Minibinder design against a Solibacillus S-layer homology protein

Target, an S-layer homology domain-containing protein from Solibacillus sp. (possibly a single domain of it): MQRANVIHGSDGYFNPEGTLTRGQFAKILSLTMGIEAKGSATFQDVKSDYWAAGYISALADCNIVGGDRGNYKPNAPVTRAQFVAMLKRALHQ

Starting minibinder, 92 residues: MSALEKLKKVAKAIAATLPSNFGDIAKEILKFMEGGGSTEEILDFLDKLLERERRKRKRKRKGKREEPEPDNDDEEEEEERRRRRRRRREEQ

Modelled complex:
Amino acid sequence: MQRANVIHGSDGYFNPEGTLTRGQFAKILSLTMGIEAKGSATFQDVKSDYWAAGYISALADCNIVGGDRGNYKPNAPVTRAQFVAMLKRALHQ
Amino acid sequence: MSALEKLKKVAKAIAATLPSNFGDIAKEILKFMEGGGSTEEILDFLDKLLERERRKRKRKRKGKREEPEPDNDDEEEEEERRRRRRRRREEQ
């Protein structure tokens, strides 16, 4: 009934090594590419005080990320396809 | 620093930090980029890699309508190109 999205991990919702969220990836991508974490783009599910909000917004201003219908899903795991697509966008400029 | 060098750094950071199955695709990309390919060659490689990954994963979707995912390029175009590739395999 209730999904356990806390650190209790009742549904395997723990953070083992090898798990990367879309928010964490945004930080890595933004920092590594030297993109200043000052973007104007916003997402409905990314609060302004979310620790990666600046990275996410900056990538969105560069058209590297676009989310889906205004949602970025910062806590979702990055898929291989998403990883490749975002790299492709970043390289394309 | 060029976008290519920045992306090599991203792939390197991911591969070094996440040695899981996700890290493996990062290593594959990094190995290709270290081969000295041009930006165009790398973009073509990324397109092929994305297409291959989506084809292998689409089996679990079981014929669902193409559904947009955040930051996932051209699933429908990718699927159409796979259909053309299947036809060409019969040409052999």

The site centered on a hydrophobic surface formed by target Phe25, Leu29, Met33, Phe83, Val84, Leu87 and Leu91, which the binder's first three helices covered. At the rim, binder Glu53 paired with target Arg80 and binder Asp47 with target Lys88, while a binder loop carrying Pro70 and Asp71 reached target Arg22 and Arg89. All structures and binding effects here were computed, not measured, and may be mistaken.

Each variant was made by editing the incumbent, the best binder up to that point.

1. Alanine 26 to glycine with glutamate 53 to asparagine was predicted to diminish binding. Binder Ala26 had rested on target Phe83, and glycine left no side chain to do so. The short, neutral Asn53 gave up the salt bridge to target Arg80 and only grazed that residue and Ala81. Either loss could have mattered, as could glycine's tendency to loosen a helix. The starting design remained the incumbent.

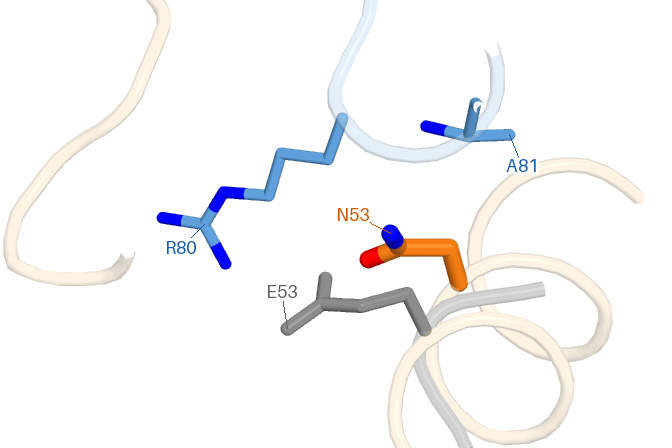
Glutamate 53 to asparagine beside target Arg80 and Ala81, with the old side chain in gray, the new one in orange and target residues in blue. Throughout, dashed lines are the polar contacts of just the one model drawn; only those that persist from model to model count as bonds in the text.

2. Alanine 26 to isoleucine with threonine 39 to arginine left predicted binding about the same. Binder Ile26 still lay against target Phe83, so a somewhat larger aliphatic group apparently fitted. Binder Arg39 added hydrogen bonds to the backbone of target Leu91 and His92, but lost packing, including binder Ile29 on target Leu87, may have offset them. Neither edit was kept.

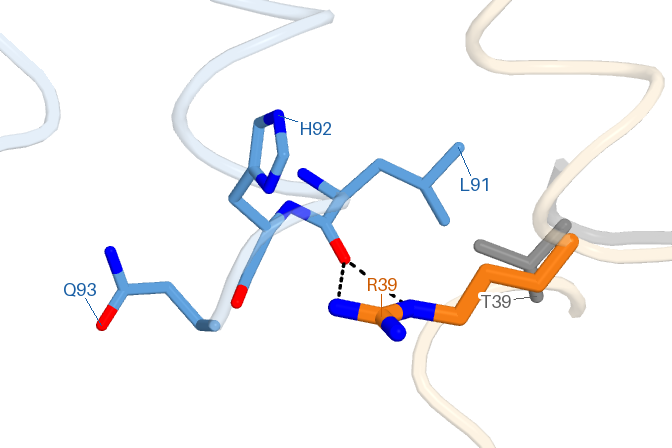
Threonine 39 to arginine, with target Leu91, His92 and Gln93.

3. Glutamate 53 to glutamine with aspartate 71 to methionine was expected to hurt. Binder Gln53 still touched target Arg80 but could not form a salt bridge. Binder Met71 lay against target Arg22 and Gln82, whereas aspartate had paired with target Arg22 and Arg89 and hydrogen-bonded to the backbone of Gly66. Removing acids from this arginine-rich rim was the likely cost, and both edits were dropped.

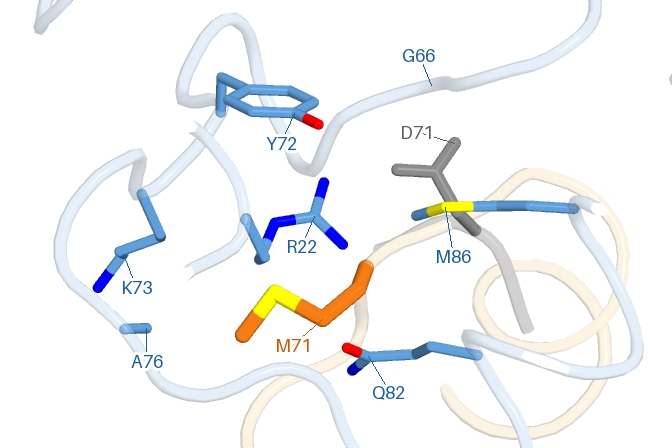
Aspartate 71 to methionine, with target residues including Arg22, Gly66 and Gln82.

4. Alanine 3 to glutamate with proline 70 to phenylalanine performed about as well as the incumbent in silico and was not adopted. Binder Glu3 reached target Met33. Phe70 lost proline's hold on target Arg22, Gly67, Asp68, Lys73 and Gln82, and binder Asp71 no longer paired with target Arg22. Either these loop contacts contributed little or the gain at position 3 compensated.

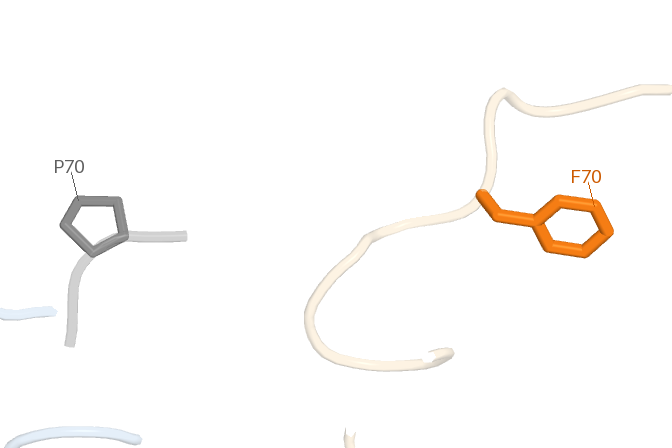
Proline 70 to phenylalanine, with the old binder laid onto the new pose and no target residue near enough to draw.

5. Isoleucine 25 to leucine with isoleucine 29 to valine was expected to make little difference. Binder Leu25 covered target Arg80, Phe83 and Val84 as isoleucine had, while the shorter Val29 only skimmed target Phe83 and Leu87. The hydrophobic center seemed to tolerate this conservative pair, but the incumbent stayed.

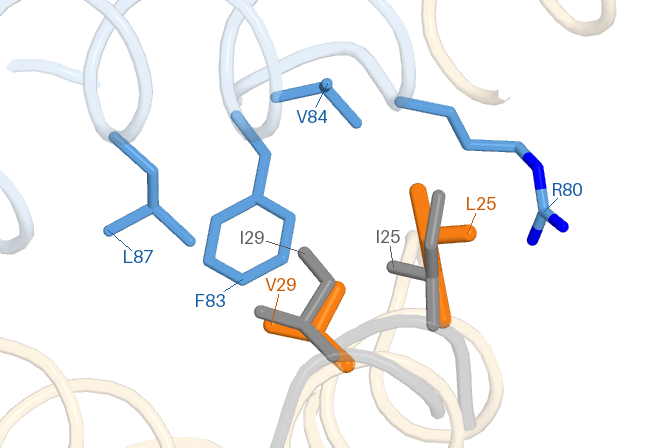
Isoleucine 25 to leucine and isoleucine 29 to valine, with target Arg80, Phe83, Val84 and Leu87.

6. Lysine 6 to phenylalanine, isoleucine 25 to threonine and asparagine 72 to aspartate were together predicted to destabilize the complex. Binder Phe6 spread over target Leu29, Thr32, Met33, Ala90 and Leu91, and binder Asp72 met target Gly66. Binder Thr25 hydrogen-bonded to target Arg80 but no longer covered Val84, and in the shifted pose binder Ala26 left target Phe83. A small polar residue in the hydrophobic center may have cost more than the new ring supplied. The edits were discarded.

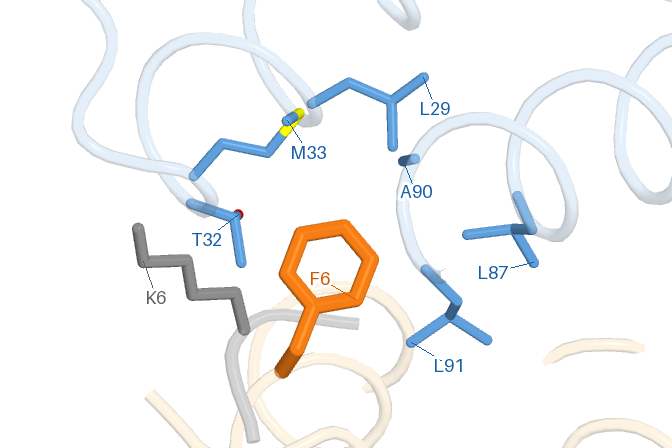
Lysine 6 to phenylalanine, with target residues including Leu29, Met33 and Leu91.

7. Lysine 9 to alanine, glutamate 53 to aspartate and proline 70 to isoleucine underperformed in silico and were not kept. Binder Ala9 lost lysine's contact with target Thr32, and of proline's partners Ile70 retained only target Lys73. Binder Asp53 preserved the salt bridge to target Arg80, so the cause may have been the lost packing or the accompanying shift in pose.

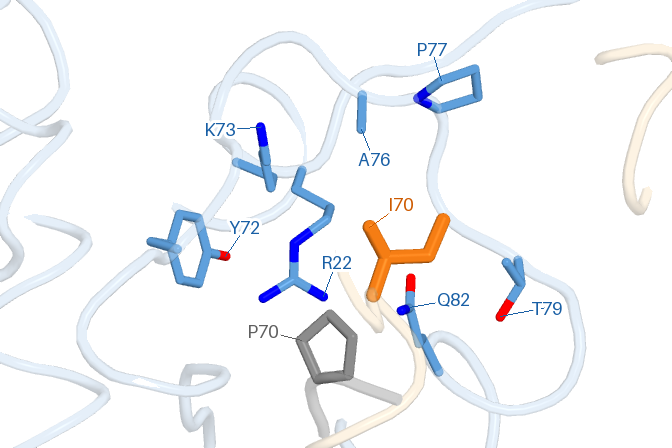
Proline 70 to isoleucine, with target residues including Arg22, Lys73 and Gln82.

8. Lysine 6 to arginine with asparagine 72 to lysine was predicted to boost binding. Binder Arg6 stayed against target Met33 but moved its hydrogen bond from that residue's backbone to the backbone of Thr32. Arginine's guanidinium group suits the exposed carbonyls at a helix end, which may have helped. Binder Lys72 made no lasting contact, but the pose shifted, so neither edit could be credited alone. This variant became the incumbent.

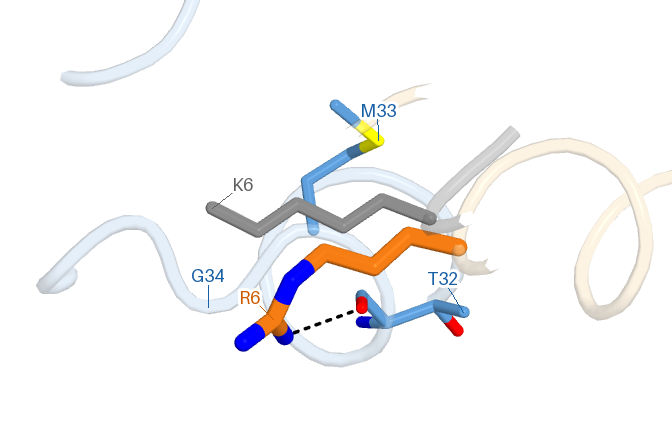
Lysine 6 to arginine, with target Thr32, Met33 and Gly34.

9. Alanine 26 to tryptophan, isoleucine 29 to valine and arginine 82 to serine gave what was expected to be a far weaker binder. Binder Trp26 lost alanine's contact with target Phe83, which Val29 scarcely reached, and binder position 82 had no stable partner before or after. Since Val29 had been tolerated in variant 5, the likeliest explanation was that tryptophan was too bulky and displaced the binder. All three edits were dropped.

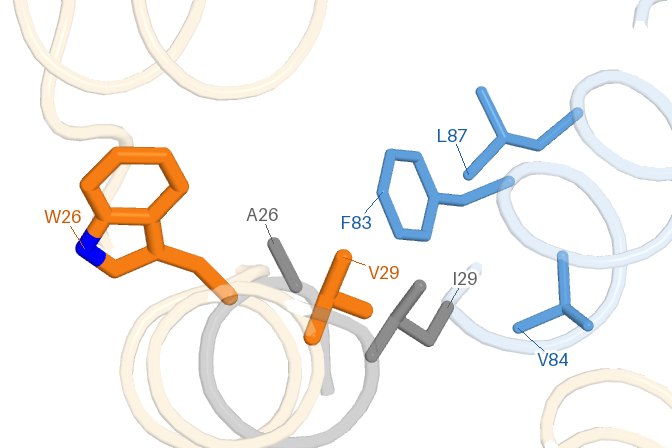
Isoleucine 29 to valine and alanine 26 to tryptophan, with target Phe83, Val84 and Leu87.

10. Arginine 6 to lysine with glutamate 53 to tyrosine was expected to hurt. Binder Lys6 touched target Met33 without arginine's hydrogen bond to Thr32. Binder Tyr53 lay across target Arg80, Ala81 and Val84 but lacked the salt bridge. The added aromatic packing apparently did not repay the lost polar interactions, and the incumbent stood.

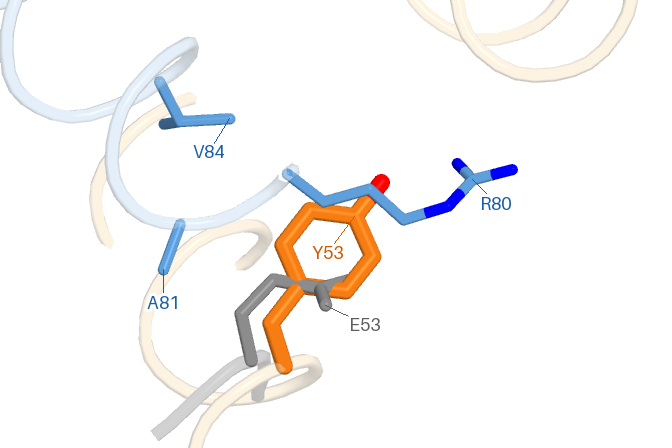
Glutamate 53 to tyrosine, with target Arg80, Ala81 and Val84.

11. Threonine 17 to leucine with phenylalanine 22 to leucine was predicted to stabilize the complex. At the end of the binder's first helix, Leu17 reached target Phe14, where threonine had found no steady partner. Binder Leu22 kept the ring's contacts with target Leu20, Val78, Arg80 and Phe83. Extra hydrophobic coverage or an easier fit in the shifted pose could explain the gain. Both edits were carried forward.

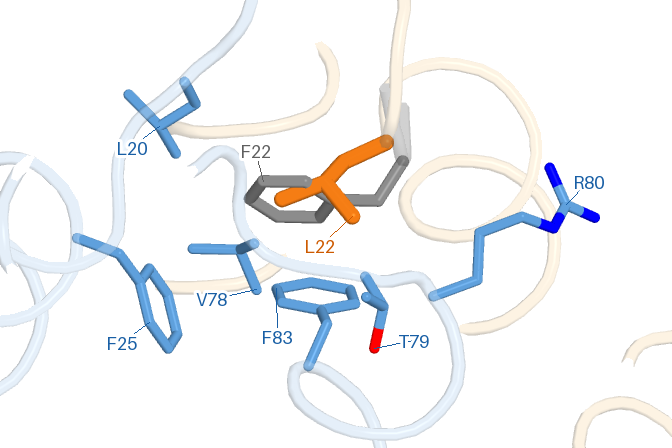
Phenylalanine 22 to leucine, with target residues including Leu20, Val78, Arg80 and Phe83.

12. Proline 19 to tryptophan, aspartate 71 to serine and arginine 81 to aspartate were predicted to diminish binding. Binder Trp19 traded proline's contact with target Leu20 for target Phe14 and Thr19. Binder Ser71 exchanged a hydrogen bond to target Gln82 for a backbone one to target Lys73, and binder Asp81 stayed clear of the interface. Binder Val10 and Leu22 also left target Phe25 and Leu20, respectively, so central packing may have suffered. Nothing was retained.

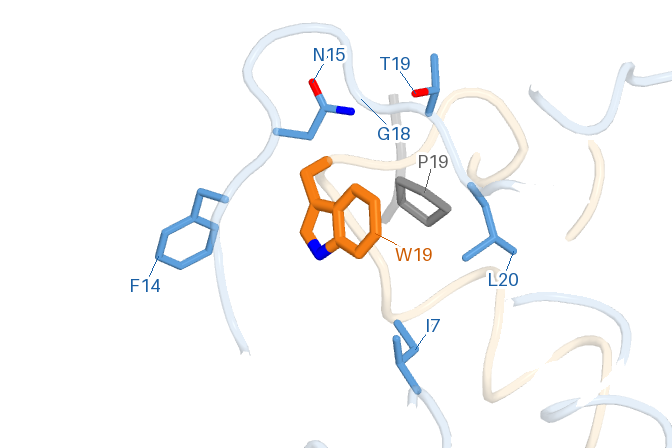
Proline 19 to tryptophan, with the old binder laid onto the new pose, near target Phe14, Thr19 and Leu20.

13. Alanine 3 to histidine, arginine 57 to glutamate and aspartate 73 to glutamate outperformed the incumbent in silico and were all kept. Binder His3 settled against target Met33 and Gln93, where alanine had hardly made contact. Binder Glu57 hydrogen-bonded to target Thr79, and reversing its charge may also have suited the neighboring target Arg80. Binder Glu73 lost aspartate's salt bridge to target Arg22, which suggested that this pairing was dispensable.

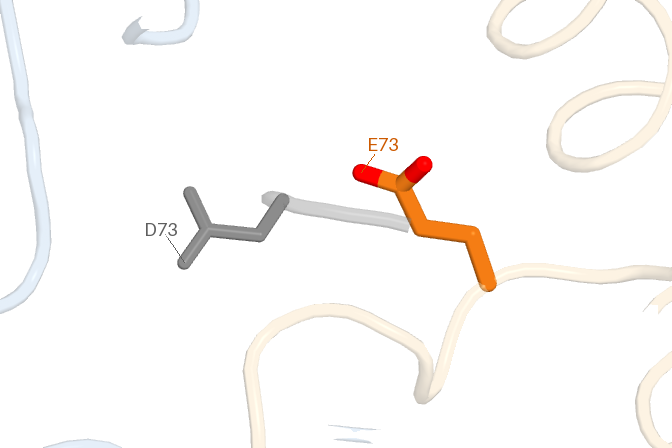
Aspartate 73 to glutamate, with the old binder laid onto the new pose and no target residue within drawing range.

14. Leucine 49 to tyrosine, glutamate 57 to tyrosine and proline 70 to glutamate were predicted to destabilize the complex severely. Binder Tyr49 stayed on target Val84 and hydrogen-bonded to Arg80, while binder Glu70 gained a salt bridge to target Arg22 and hydrogen bonds to Gly66 and Arg89. However, the pose shifted, and the hydrogen bonds from binder positions 57 and 6 to target Thr79 and Thr32 disappeared, as did binder Leu7's contact with target Leu87. The contacts did not fully explain so large a drop. The incumbent stayed.

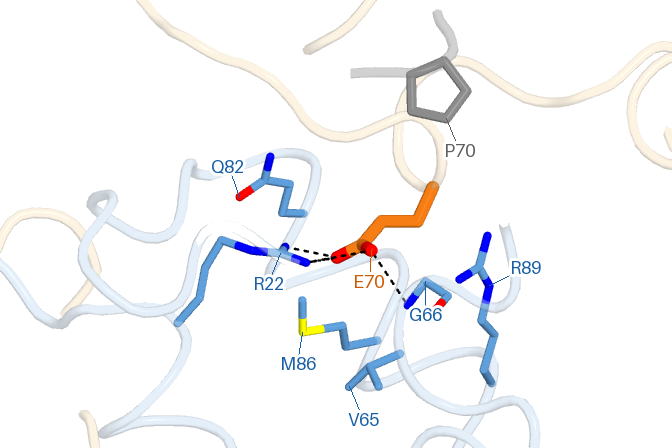
Proline 70 to glutamate, with the old binder laid onto the new pose, near target Arg22, Gly66 and Arg89.

15. Isoleucine 14 to alanine, leucine 18 to serine and asparagine 21 to alanine gave what was expected to be a stronger binder. Binder Ala14 kept contact with target Phe83 while releasing Phe25 and Ile28. In the binder's loop, Ser18 hydrogen-bonded to the backbone of target Gly18, where leucine had only brushed target Pro16. Binder Ala21 replaced asparagine's bonds to target Leu20 and Val78 with one from its own backbone to target Arg80. Smaller side chains may have let this turn seat better. The variant became the incumbent.

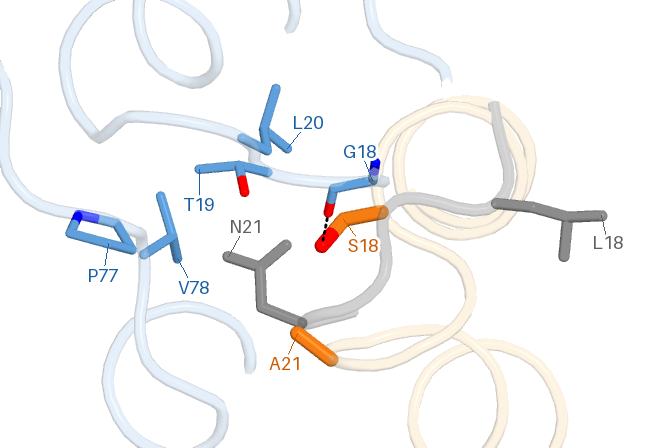
Asparagine 21 to alanine and leucine 18 to serine, with target residues including Gly18, Leu20 and Val78.

16. Histidine 3 to leucine, lysine 9 to arginine and leucine 43 to glutamate left predicted binding essentially unchanged. Binder Leu3 lay on target Met33 and Leu91, and Arg9, like lysine, only grazed target Thr32. Binder Glu43 left target Leu91 but hydrogen-bonded to His92. These exchanges at the edge of the site may have balanced out, and none was adopted.

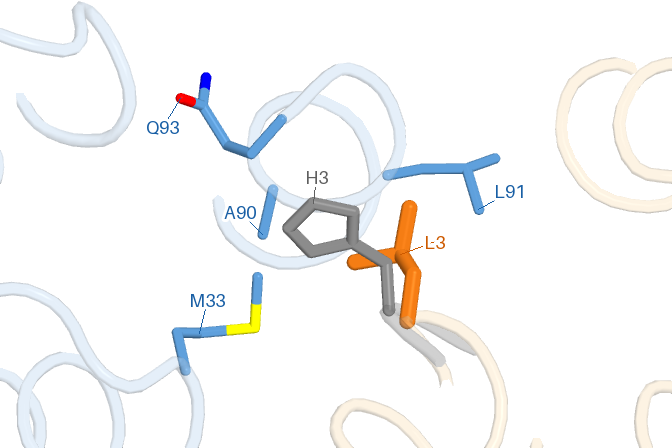
Histidine 3 to leucine, with target Met33, Ala90, Leu91 and Gln93.

17. Alanine 14 to isoleucine with leucine 50 to glutamine underperformed in silico. Binder Ile14 regained target Phe25, while binder Leu17 came off target Leu20. Binder Gln50 hydrogen-bonded to target Lys88 but lost Ala81 and set a polar amide beside target Val84 and Ala85. Renewed bulk at position 14 or a poorer hydrophobic match at 50 could have been responsible. Both edits were dropped.

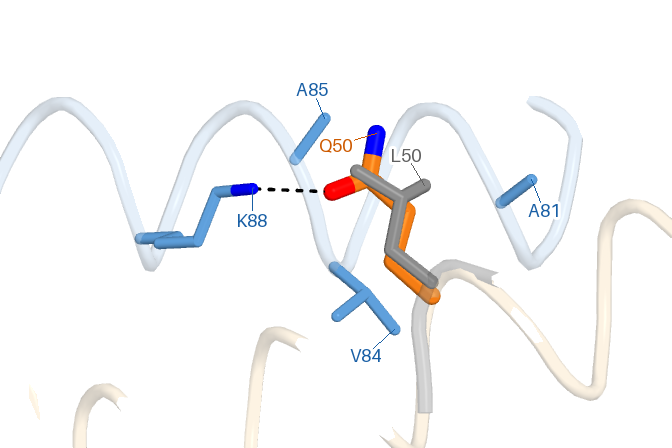
Leucine 50 to glutamine, with target Ala81, Val84, Ala85 and Lys88.

18. Glutamate 67 to phenylalanine with glutamate 75 to lysine was expected to have little effect. Binder Glu67 had only skimmed target Asp68 and Arg69, as Glu75 had target Arg89, and neither replacement found a partner. Binder Asp71 lost its salt bridge to target Arg22 without evident cost, again suggesting that this region held loosely. The incumbent was retained.

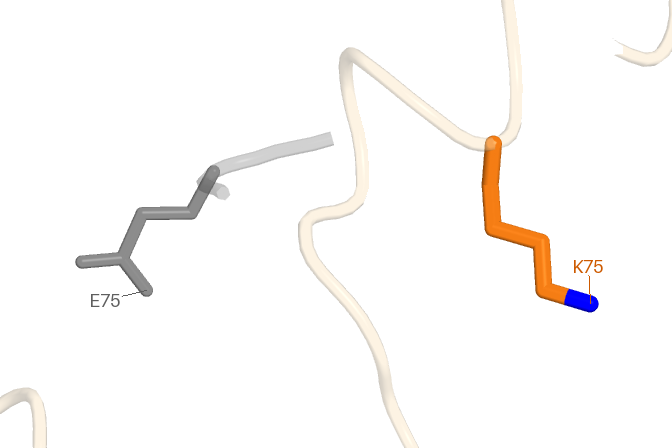
Glutamate 75 to lysine, with the old binder laid onto the new pose and no target residue close enough to show.

The best design overall was variant 15, which combined the edits of variants 8, 11, 13 and 15. It far outperformed the starting design in silico, and its interface was predicted with confidence.

Final sequence: MSHLERLKKVAKAAAALSPSALGDIAKEILKFMEGGGSTEEILDFLDKLLERERRKEKRKRKGKREEPEPDKEDEEEEEERRRRRRRRREEQ

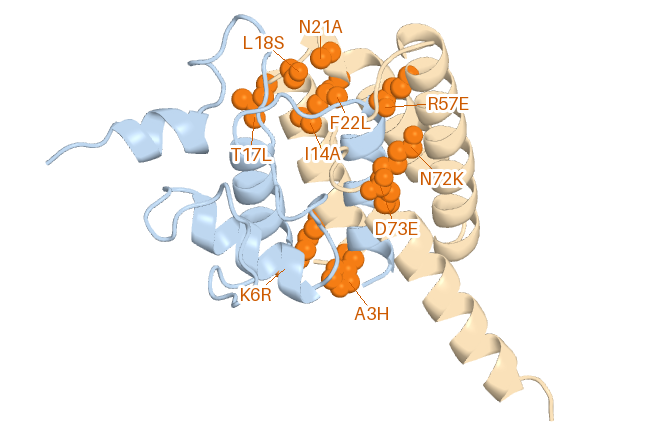
The final complex, with the target in pale blue, the binder in pale orange and side chains that differ from the start as orange spheres.

The predictions favored aliphatic side chains over the target's hydrophobic center. Binder Ala14, Leu22, Ile25, Ala26 and Ile29 surrounded target Phe83, and binder Leu46, Leu49 and Leu50 covered target Val84. Binder Leu7, Val10, Ile42 and Leu43 extended the patch toward target Phe25, Met33 and Leu91. Around the turn between the binder's first two helices, the preferred combination was small residues at 14, 18 and 21 with leucine at 17 and 22.

At the rim, the predictions favored binder Arg6 against the backbone of target Thr32, histidine or leucine at 3 against target Met33, and acids facing the target's basic residues: binder Glu53 at target Arg80 and the unedited Asp47 at target Lys88. Every variant that replaced Glu53, Asp71 or the acquired Glu57 fared worse, although individual salt bridges to target Arg22 seemed expendable. Other things to avoid, by these predictions, were glycine or tryptophan at binder position 26, polar residues at 25 or 50, and new aromatic contacts gained at the expense of existing packing. Because edits always came in groups, each preference for a single position remained an inference.